Substitutions in an antibody Fv against ribosomal protein eL22

The surface this antibody covered on eL22, a large ribosomal subunit protein from Plasmodiophoridae, was made mostly of loops and short helical stretches, with acidic side chains flanking a hydrophobic patch. All structures and binding effects described here were predicted from computer-generated interfaces, not measured.

Target sequence: MAVTKRKTEKVPAGKKSAVKLSINCEVPVADGIFDMAAFETYLNERIKINGKTGVLGDNVVLSRDGKAVNVQCNIQFSKRYLKYLTQKFLKKHQLRDYIRVIADTKTSYKLKYFSIEKKEDEGK

Starting Fv: VH: EVQLVESGGGLVQPGGSLRLSCAASGFTFSNYWMVWVRQAPGKGLEWVAFILTKSSSPYYADTMKGRFTISRDNSKNTLYLQMNSLRAEDTAVYYCTRFRLTDSILDVWGQGTLVTVSS VL: DIQMTQSPSSLSASVGDRVTITCSASSSVYRVYWYQQKPGKSPKPWIYRTSNLLSGVPSRFSGSGSGTDFTLTISSLQPEDFATYYCQHQEYFIITFGQGTKVEIK

Predicted starting complex, target first:
Amino acid sequence: MAVTKRKTEKVPAGKKSAVKLSINCEVPVADGIFDMAAFETYLNERIKINGKTGVLGDNVVLSRDGKAVNVQCNIQFSKRYLKYLTQKFLKKHQLRDYIRVIADTKTSYKLKYFSIEKKEDEGK
Amino acid sequence: EVQLVESGGGLVQPGGSLRLSCAASGFTFSNYWMVWVRQAPGKGLEWVAFILTKSSSPYYADTMKGRFTISRDNSKNTLYLQMNSLRAEDTAVYYCTRFRLTDSILDVWGQGTLVTVSS
Amino acid sequence: DIQMTQSPSSLSASVGDRVTITCSASSSVYRVYWYQQKPGKSPKPWIYRTSNLLSGVPSRFSGSGSGTDFTLTISSLQPEDFATYYCQHQEYFIITFGQGTKVEIK
């Protein structure tokens, strides 16, 4: 199904809400336990547009900038949806229990560790 | 108290197979990532494989891919290394070691088990 | 893949000497880790994230460096410090060790 090719560079008036979001993965990347390429691939495959995955087109552009993944959106794409997908990726890769997705700026998140192992191993 | 004990090493012919086991005690095994590291006699440390908390997340050194399989049984507190198509250069002491996320370091090591591949 | 090369491969030193071991990466890395191994024994964690000593590691040890060049320094060598030291880097769960530096008594 060859649905569309973008024919015009004009942005419709309703595209004033275009936004750039990011997730800073610096800490776990520097520690060598987070795969940025796999994360970008996951987002590219899992972001839904009109209820469908794998069809980002020109509506959502993913890029990597050092230790962050950037999401450039021409449509409504919530910061909370980005957090949700990031948490799903962390769970798929067995990192959810060790890494939290924390708000950093109005348009960004960062990955941060939390520790659970010492208290559980010591008991009470 | 925290302990890792490797077993299953021995003498095996080239092309043969061997399964190493590592028994863990003194900590909640299912919460920790685990690693195999080997050391040929008189040589340095060489990473073999890395596994997260479930067997579905293994990582291998390139030279081991396709021949070695890391796995774990969290109900038995045991880490495994299945080694197939063994070669003379696989002769080494094999260490089971624990990855500690807070420091990102291999913090607990077993005494190792010797694998000798010789005809 | 990134290779870690230690220098020297071995050294002889006297008690009280200042000893410096270098670890060079083939390209820039964020952090290195150090392990001590005595003959017939398993490695011990020694320094994490380049410069932080593990609990129980004597203060005469220090780690430093950035980019491609990292060092482990012993300010005044003691008899219990004679061992082989390994640097280590990791990236995307891939672990790479240096070839080791053996520190021997003179």
């Amino acid at each position: 199904m060859a649905v569309t090719k973008r024919k015009t560079e004009k942005v419709p008036a309703g595209k004033k809400s275009a936004v750039k979001l990011s997730i800073n993965c610096e800490v776990p990347v520097a520690d060598g336990i987070f795969d940025m390429a796999a994360f970008e691939t996951y987002l590219n495959e899992r972001i839904k547009i009109n209820g469908k995955t794998g069809v980002l087109g020109d509506n959502v552009v993913l890029s990597r900038d050092g230790k962050a993944v950037n999401v450039q959106c021409n449509i409504q794409f919530s910061k909370r949806y980005l957090k949700y997908l990031t948490q799903k990726f962390l769970k798929k890769h067995q990192l959810r229990d060790y890494i939290r997705v924390i708000a950093d700026t109005k348009t960004s998140y960062k990955l941060k560790y939390f520790s659970i192992e010492k208290k559980e191993d010591e008991g009470k | 108290e925290v302990q890792l004990v490797e077993s299953g090493g021995g003498l095996v012919q080239p092309g043969g197979s061997l399964r190493l086991s590592c028994a863990a005690s003194g900590f909640t095994f299912s919460n920790y990532w685990m690693v195999w590291v080997r050391q040929a006699p008189g040589k340095g440390l060489e990473w073999v494989a890395f596994i997260l908390t479930k067997s579905s997340s293994p990582y291998y050194a390139d030279t081991m891919k396709g021949r070695f399989t890391i796995s774990r049984d969290n109900s038995k507190n045991t880490l495994y290394l299945q080694m197939n198509s063994l070669r003379a250069e696989d002769t080494a002491v094999y260490y089971c070691t624990r990855f500690r996320l807070t420091d990102s370091i291999l913090d607990v090591w077993g005494q190792g088990t010797l694998v000798t591949v010789s005809s | 893949d990134i290779q870690m090369t230690q220098s020297p491969s071995s050294l002889s030193a006297s008690v009280g000497d200042r000893v410096t071991i270098t670890c060079s990466a083939s390209s820039s890395v964020y952090r290195v880790y150090w392990y001590q191994q005595k003959p017939g024994k398993s490695p011990k964690p020694w320094i994490y994230r380049t410069s932080n000593l593990l609990s129980g590691v004597p203060s005469r040890f220090s780690g430093s460096g950035s980019g491609t060049d990292f060092t482990l320094t012993i300010s005044s060598l003691q008899p219990e410090d004679f061992a082989t030291y390994y640097c280590q880097h990791q990236e995307y769960f891939i672990i790479t060790f240096g070839q080791g530096t053996k520190v021997e008594i003179k």

Numbering runs sequentially along each chain. At the start, the light chain lay across target residues Val29 to Asp35, while the heavy chain covered the target's Ile33, Leu95 and Tyr98 and reached its Gln94 and acidic tail. Each mutant was made from, and compared with, the best design so far, the incumbent.

1. The first mutant combined heavy-chain Arg100Trp with light-chain Tyr92Gly. The arginine had only grazed target Glu117, whereas the tyrosine lay against target Phe34 and Asp35 and made a backbone hydrogen bond to Gly32. The modelled interface deteriorated sharply, and no reliable pose emerged. Glycine may have loosened a loop that paired with the target backbone, or tryptophan may not have fitted.

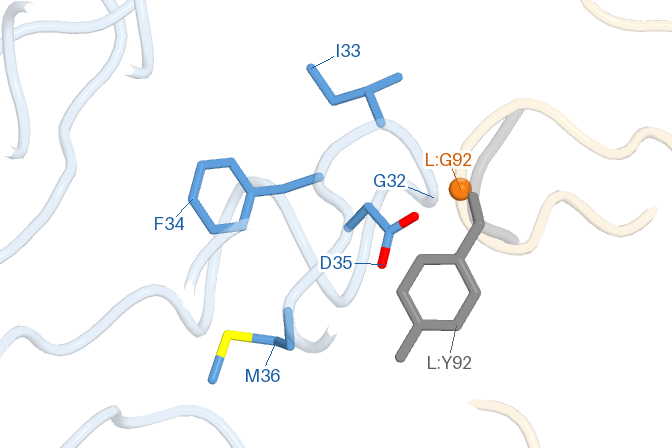
Light-chain Tyr92Gly laid onto the earlier pose near target Gly32, Phe34 and Asp35, with the old side chain gray, the new one orange and target residues blue. In every panel, a dashed line is a polar contact in that particular model; a bond that most other predictions lack is treated as absent in the text.

2. Heavy-chain Ser56Thr and Ser104Ala replaced serines that hydrogen-bonded to target Gln94 and Asp31, respectively. The modelled interface improved, making this the incumbent. Thr56 bonded to Gln94 through its backbone, and Ala104 still packed against Asp31. The hydroxyl at 104 seemed dispensable, although with hydrogen bonds also lost elsewhere, the contacts did not explain the gain.

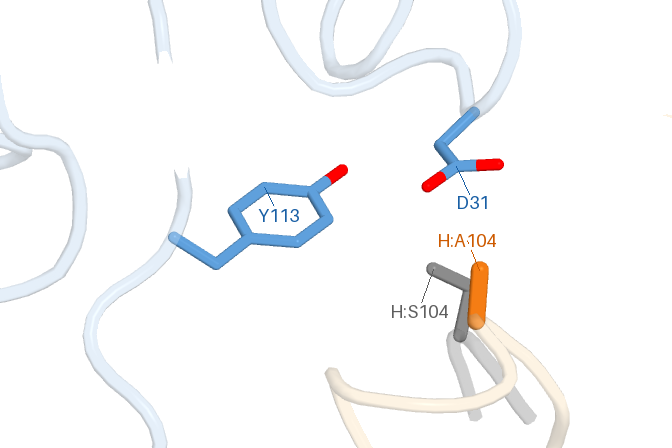
Heavy-chain Ser104Ala beside target Asp31 and Tyr113.

3. Asparagine entered as heavy-chain Leu52Asn and Ser57Asn and light-chain Phe93Asn. Both heavy-chain residues had rested on target Gln94; the phenylalanine covered target Ile33 and Leu95 and paired with the Gly32 backbone. Here the modelled interface deteriorated. The pose shifted, none of the asparagines made a firm contact, and heavy-chain Trp33 left target Ile33. Small polar amides were probably poor cover for this hydrophobic patch.

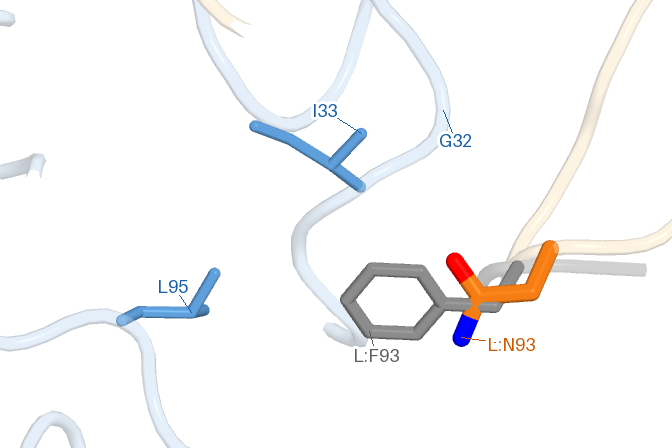
Light-chain Phe93Asn with target Gly32, Ile33 and Leu95.

4. Heavy-chain Ser57Val, at a residue touching target Gln94, was paired with light-chain Gln90Arg, where glutamine hydrogen-bonded to the backbone of target Asp31. The modelled interface improved, and both substitutions were carried forward. Val57 made little contact, but Arg90 kept the bond and added packing against target Gly32. A long cationic donor plausibly suited this acidic loop, though its effect was not isolated.

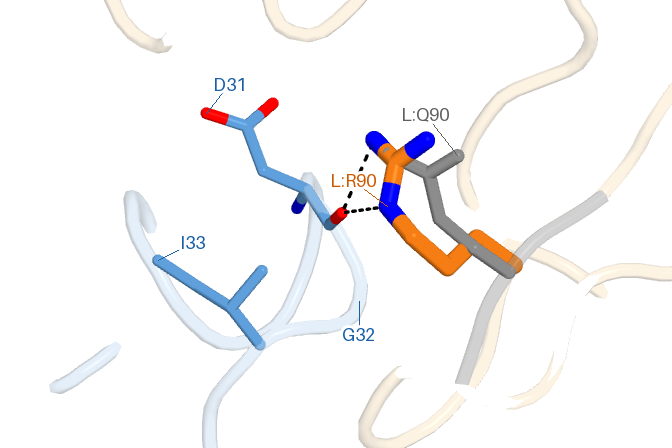
Light-chain Gln90Arg with target Asp31, Gly32 and Ile33.

5. Next came heavy-chain Thr53Pro and Ala104Leu. The threonine had packed on target Tyr98 and bonded to it through both backbone and side chain; the alanine sat against target Asp31. A large deterioration of the modelled interface followed. Pro53, lacking both hydroxyl and amide hydrogen, kept only the packing. Leu104 still met Asp31, but light-chain Phe93 lost hold of target Gly32 and Ile33, perhaps because the bulkier leucine crowded that loop.

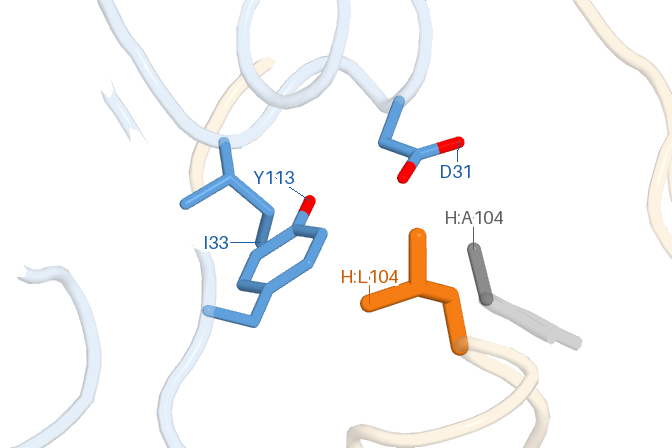
Heavy-chain Ala104Leu among target Asp31, Ile33 and Tyr113.

6. Heavy-chain Phe27Tyr and Arg100Lys altered residues that merely brushed target Glu120 and Asp121, respectively. The modelled interface was essentially unchanged, so the incumbent stayed. Neither new side chain held a steady contact, as might be expected of conservative changes at the rim.

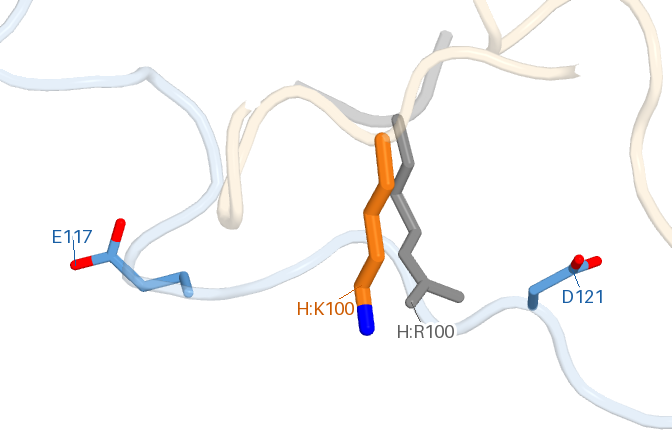
Heavy-chain Arg100Lys near target Glu117 and Asp121.

7. Heavy-chain Thr28His and Leu101His replaced a threonine hydrogen-bonded to target Glu120 and a leucine packed on target Tyr113. With these, the modelled interface deteriorated. His28 found no stable partner, and His101 packed on target Tyr98 instead, while heavy-chain Trp33 and Thr53 lost their hydrogen bonds to that tyrosine. The polar ring at 101 may have disturbed an aromatic cluster that leucine complemented.

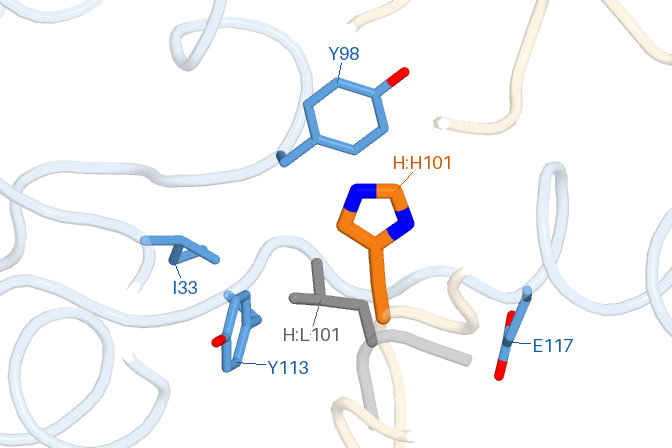
Heavy-chain Leu101His with target Ile33, Tyr98 and Tyr113.

8. This mutant carried heavy-chain Gly26Asn and Lys54Ser with light-chain Tyr30Glu. The glycine had no lasting contact, the lysine formed a salt bridge with target Asp97, and the tyrosine lay on target Val29, Ala30 and Lys67 while bonding to the Gly66 backbone. The modelled interface deteriorated severely, leaving no dependable pose. Removing a broad ring and a positive charge while adding a carboxylate probably suited this acidic surface badly.

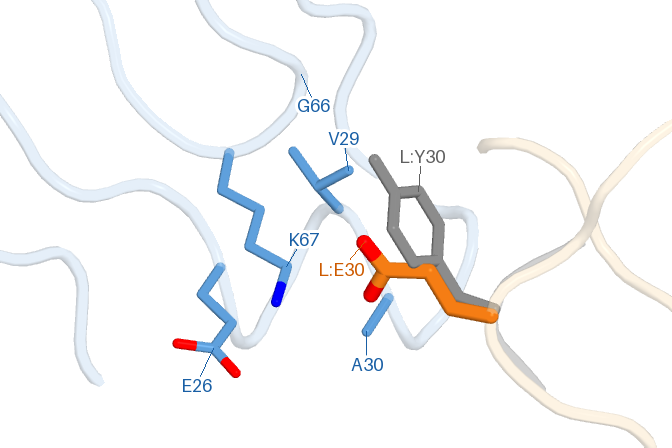
Light-chain Tyr30Glu laid onto the earlier pose beside target Val29, Ala30, Gly66 and Lys67.

9. Heavy-chain Tyr32Gly removed a ring that hydrogen-bonded to target Glu120 and Asp121, and light-chain Glu91Tyr changed a residue in faint contact with target Gly32. The modelled interface held about level, and the incumbent was retained. The new glycine lost the tail contacts, and Tyr91 only skimmed target Gly32 and Asp35. Exposed bonds to a probably flexible tail may have been worth little, unless the second substitution compensated.

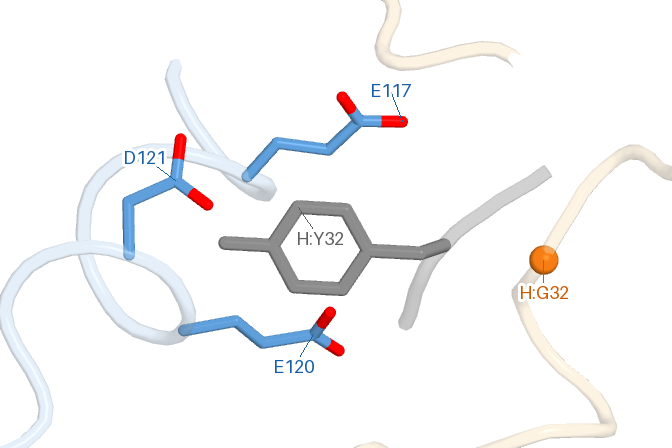
Heavy-chain Tyr32Gly opposite target Glu117, Glu120 and Asp121.

10. Heavy-chain Trp33Val and Leu52Arg were combined with light-chain Arg90Lys. The tryptophan had spanned target Ile33, Leu95 and Tyr98, also bonding to the last; the leucine rested on target Gln94, and the arginine held target Asp31 and Gly32. The modelled interface deteriorated greatly. Arg52 gained a bond to the target His93 backbone, but Val33 scarcely reached Tyr98 and Lys90 lost the arginine's bond. Valine was probably too small for the patch, and charge alone did not preserve the contacts at 90.

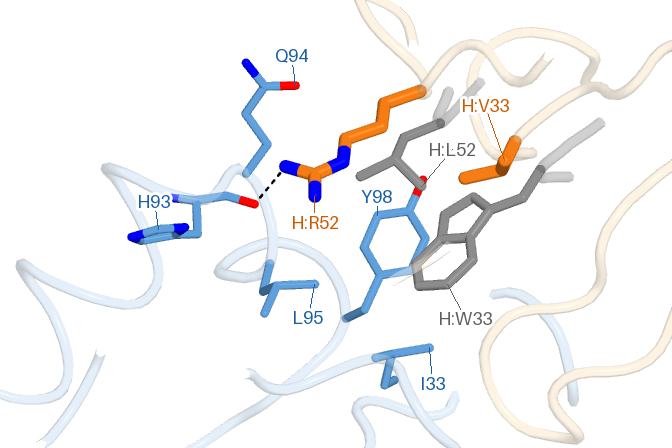
Heavy-chain Leu52Arg and Trp33Val with target Ile33, His93, Gln94, Leu95 and Tyr98.

11. Heavy-chain Val57Ala trimmed a residue at the fringe of target Gln94, and light-chain Arg90Gly removed the side chain engaging target Asp31 and Gly32. The result was a deterioration of the modelled interface. Ala57 was as marginal as valine, while Gly90 lost the hydrogen bond and most of the packing, making the arginine the likelier loss.

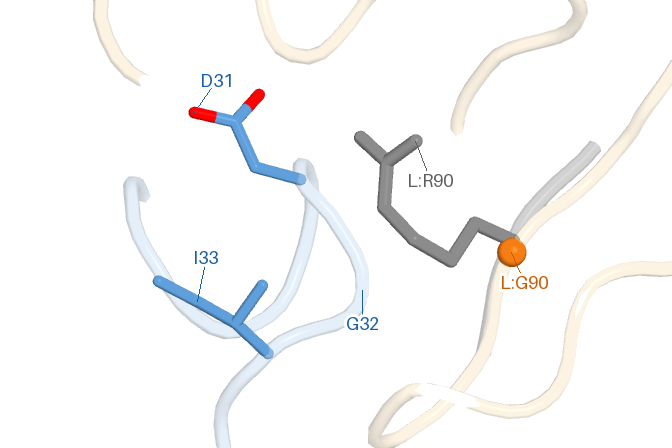
Light-chain Arg90Gly beside target Asp31, Gly32 and Ile33.

12. Heavy-chain Thr102Ala accompanied light-chain Arg31Tyr and Tyr92Asn. The threonine had grazed target Glu117 and the arginine packed on target Ala30; the tyrosine touched target Phe34 and Asp35 and bonded to His93 and the Gly32 backbone. The modelled interface improved, and all three entered the incumbent. Ala102 remained peripheral, Tyr31 covered Ala30, and Asn92 kept the backbone bond and the Asp35 contact. A ring at 92 was apparently unnecessary, but the contacts offered no clear reason for the gain.

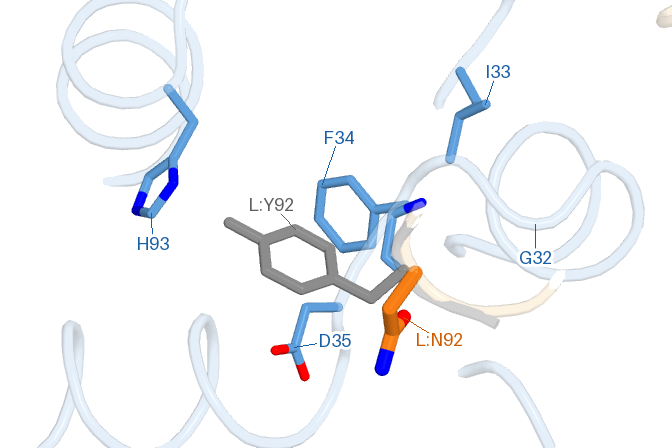
Light-chain Tyr92Asn with target Gly32, Phe34, Asp35 and His93.

13. Heavy-chain Thr53Ser came with two reversions, heavy-chain Ala104Ser and light-chain Asn92Tyr. The outgoing residues had contacted target Tyr98, Asp31, and Gly32 with Asp35, respectively. The modelled interface deteriorated markedly. Ser53 still bonded to Tyr98, but the pose moved, Ser104 nearly lost Asp31, and Tyr92 packed on target Ile33 instead of Asp35. Undoing parts of earlier gains may have been responsible, though the substitutions could not be separated.

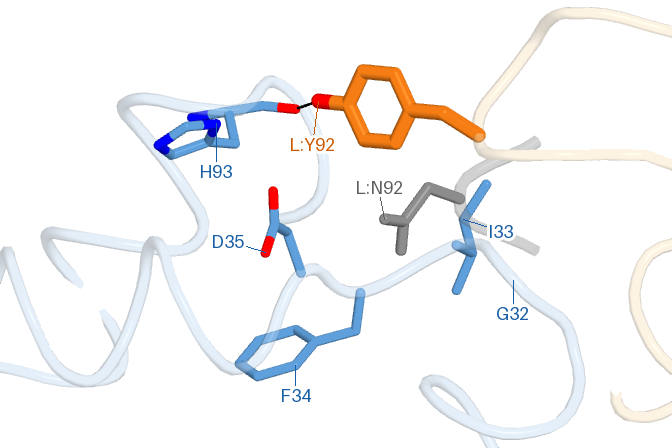
Light-chain Asn92Tyr with target Gly32, Ile33, Asp35 and His93.

14. Heavy-chain Asn31Asp and Leu52Tyr were joined by light-chain Asn92Phe. Asn31 had lightly touched target Tyr98, Glu117 and Glu120, Leu52 lay on target Gln94, and Asn92 met target Gly32 and Asp35. Again the modelled interface deteriorated. Tyr52 added packing on Tyr98 and Phe92 kept the asparagine's contacts, but the new aspartate had no steady partner and neighbouring contacts with the tail were lost. Repulsion from the target's glutamates was one plausible cause.

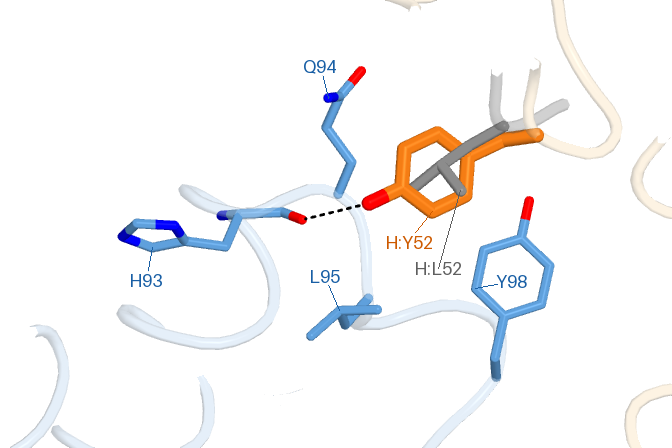
Heavy-chain Leu52Tyr with target Gln94, Leu95 and Tyr98.

15. Heavy-chain Lys54Arg and Arg100Lys exchanged basic residues that were only loosely in touch with the target, the first at Gln94 and Asp97, the second at Glu117 and Asp121. No real change in the modelled interface resulted, and the incumbent stood. The pose shifted, Arg54 bonded to Gln94 through its backbone, and Lys100 had no steady contact. Either cation seemed acceptable at these edges.

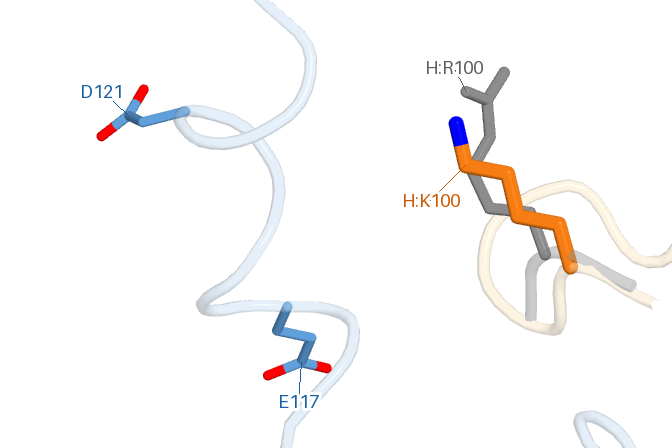
Heavy-chain Arg100Lys alongside target Glu117 and Asp121.

16. Heavy-chain Phe27Arg, Thr28His and Tyr32Arg remodelled the loop facing the target's tail. The phenylalanine had brushed target Glu120, the threonine bonded to it, and the tyrosine packed on it and Glu117. The modelled interface stayed much the same, and nothing was carried forward. Arg27 made no stable contact, His28 bonded to Glu120, and Arg32 formed salt bridges with Glu120 and Asp121. Such exposed ion pairs may barely repay the cost of displacing water.

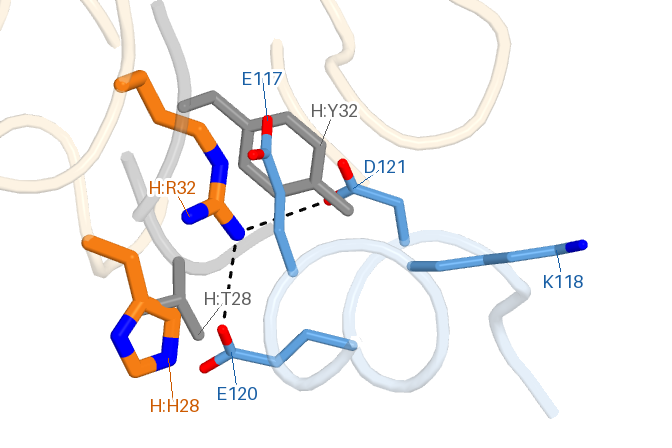
Heavy-chain Tyr32Arg and Thr28His with target Glu117, Glu120 and Asp121.

17. Light-chain Tyr30Leu and Arg49Asn replaced the ring lying on target Val29, Ala30 and Lys67 and the arginine salt-bridged to target Asp31. The modelled interface deteriorated steeply, with no trustworthy pose. Leucine offered a narrower surface and asparagine had neither the charge nor the reach of arginine, so either loss could have unseated the light chain.

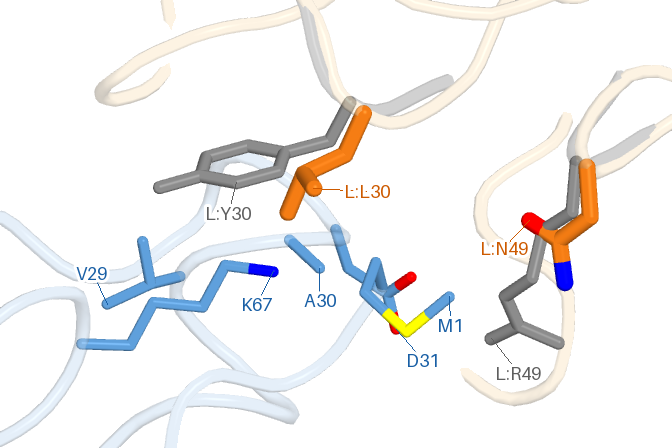
Light-chain Tyr30Leu and Arg49Asn laid onto the earlier pose near target Val29, Ala30, Asp31 and Lys67.

The best design overall was mutant 12, whose modelled interface was confidently predicted and greatly improved over the start. It carried heavy-chain Ser56Thr, Ser57Val, Thr102Ala and Ser104Ala, and light-chain Arg31Tyr, Gln90Arg and Tyr92Asn.

Final Fv: VH: EVQLVESGGGLVQPGGSLRLSCAASGFTFSNYWMVWVRQAPGKGLEWVAFILTKSTVPYYADTMKGRFTISRDNSKNTLYLQMNSLRAEDTAVYYCTRFRLADAILDVWGQGTLVTVSS VL: DIQMTQSPSSLSASVGDRVTITCSASSSVYYVYWYQQKPGKSPKPWIYRTSNLLSGVPSRFSGSGSGTDFTLTISSLQPEDFATYYCQHRENFIITFGQGTKVEIK

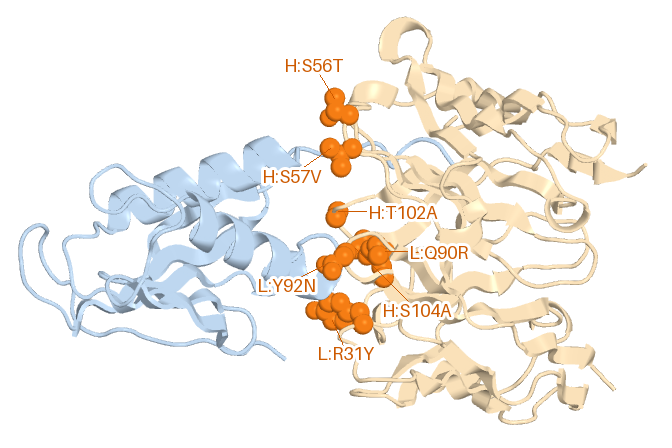
The final complex, with the target pale blue, the binder pale orange and side chains differing from the start as orange spheres.

Because substitutions always came in groups, preferences at single positions remained inferences. Around the target's Val29 to Asp35 stretch, the predictions favored a tyrosine at light-chain 30, arginines at light-chain 49 and 90 for the Asp31 side chain and backbone, and a small alanine at heavy-chain 104. They also favored backbone pairing of light-chain 92 and 93 with target Gly32, with a compact asparagine at 92. Over target Ile33, Leu95, Tyr98 and Tyr113, they favored large hydrophobic residues, namely heavy-chain Trp33 and Leu101 and light-chain Phe93, supported by heavy-chain Thr53 bonding to Tyr98 and heavy-chain Leu52 and Thr56 at Gln94. Extra salt bridges to the acidic tail brought no predicted gain. The changes to avoid, on these predictions, were shrinking the hydrophobic core or making it polar, stripping the arginines around target Asp31, putting proline at heavy-chain 53 or bulk at 104, and adding carboxylates opposite an already acidic surface.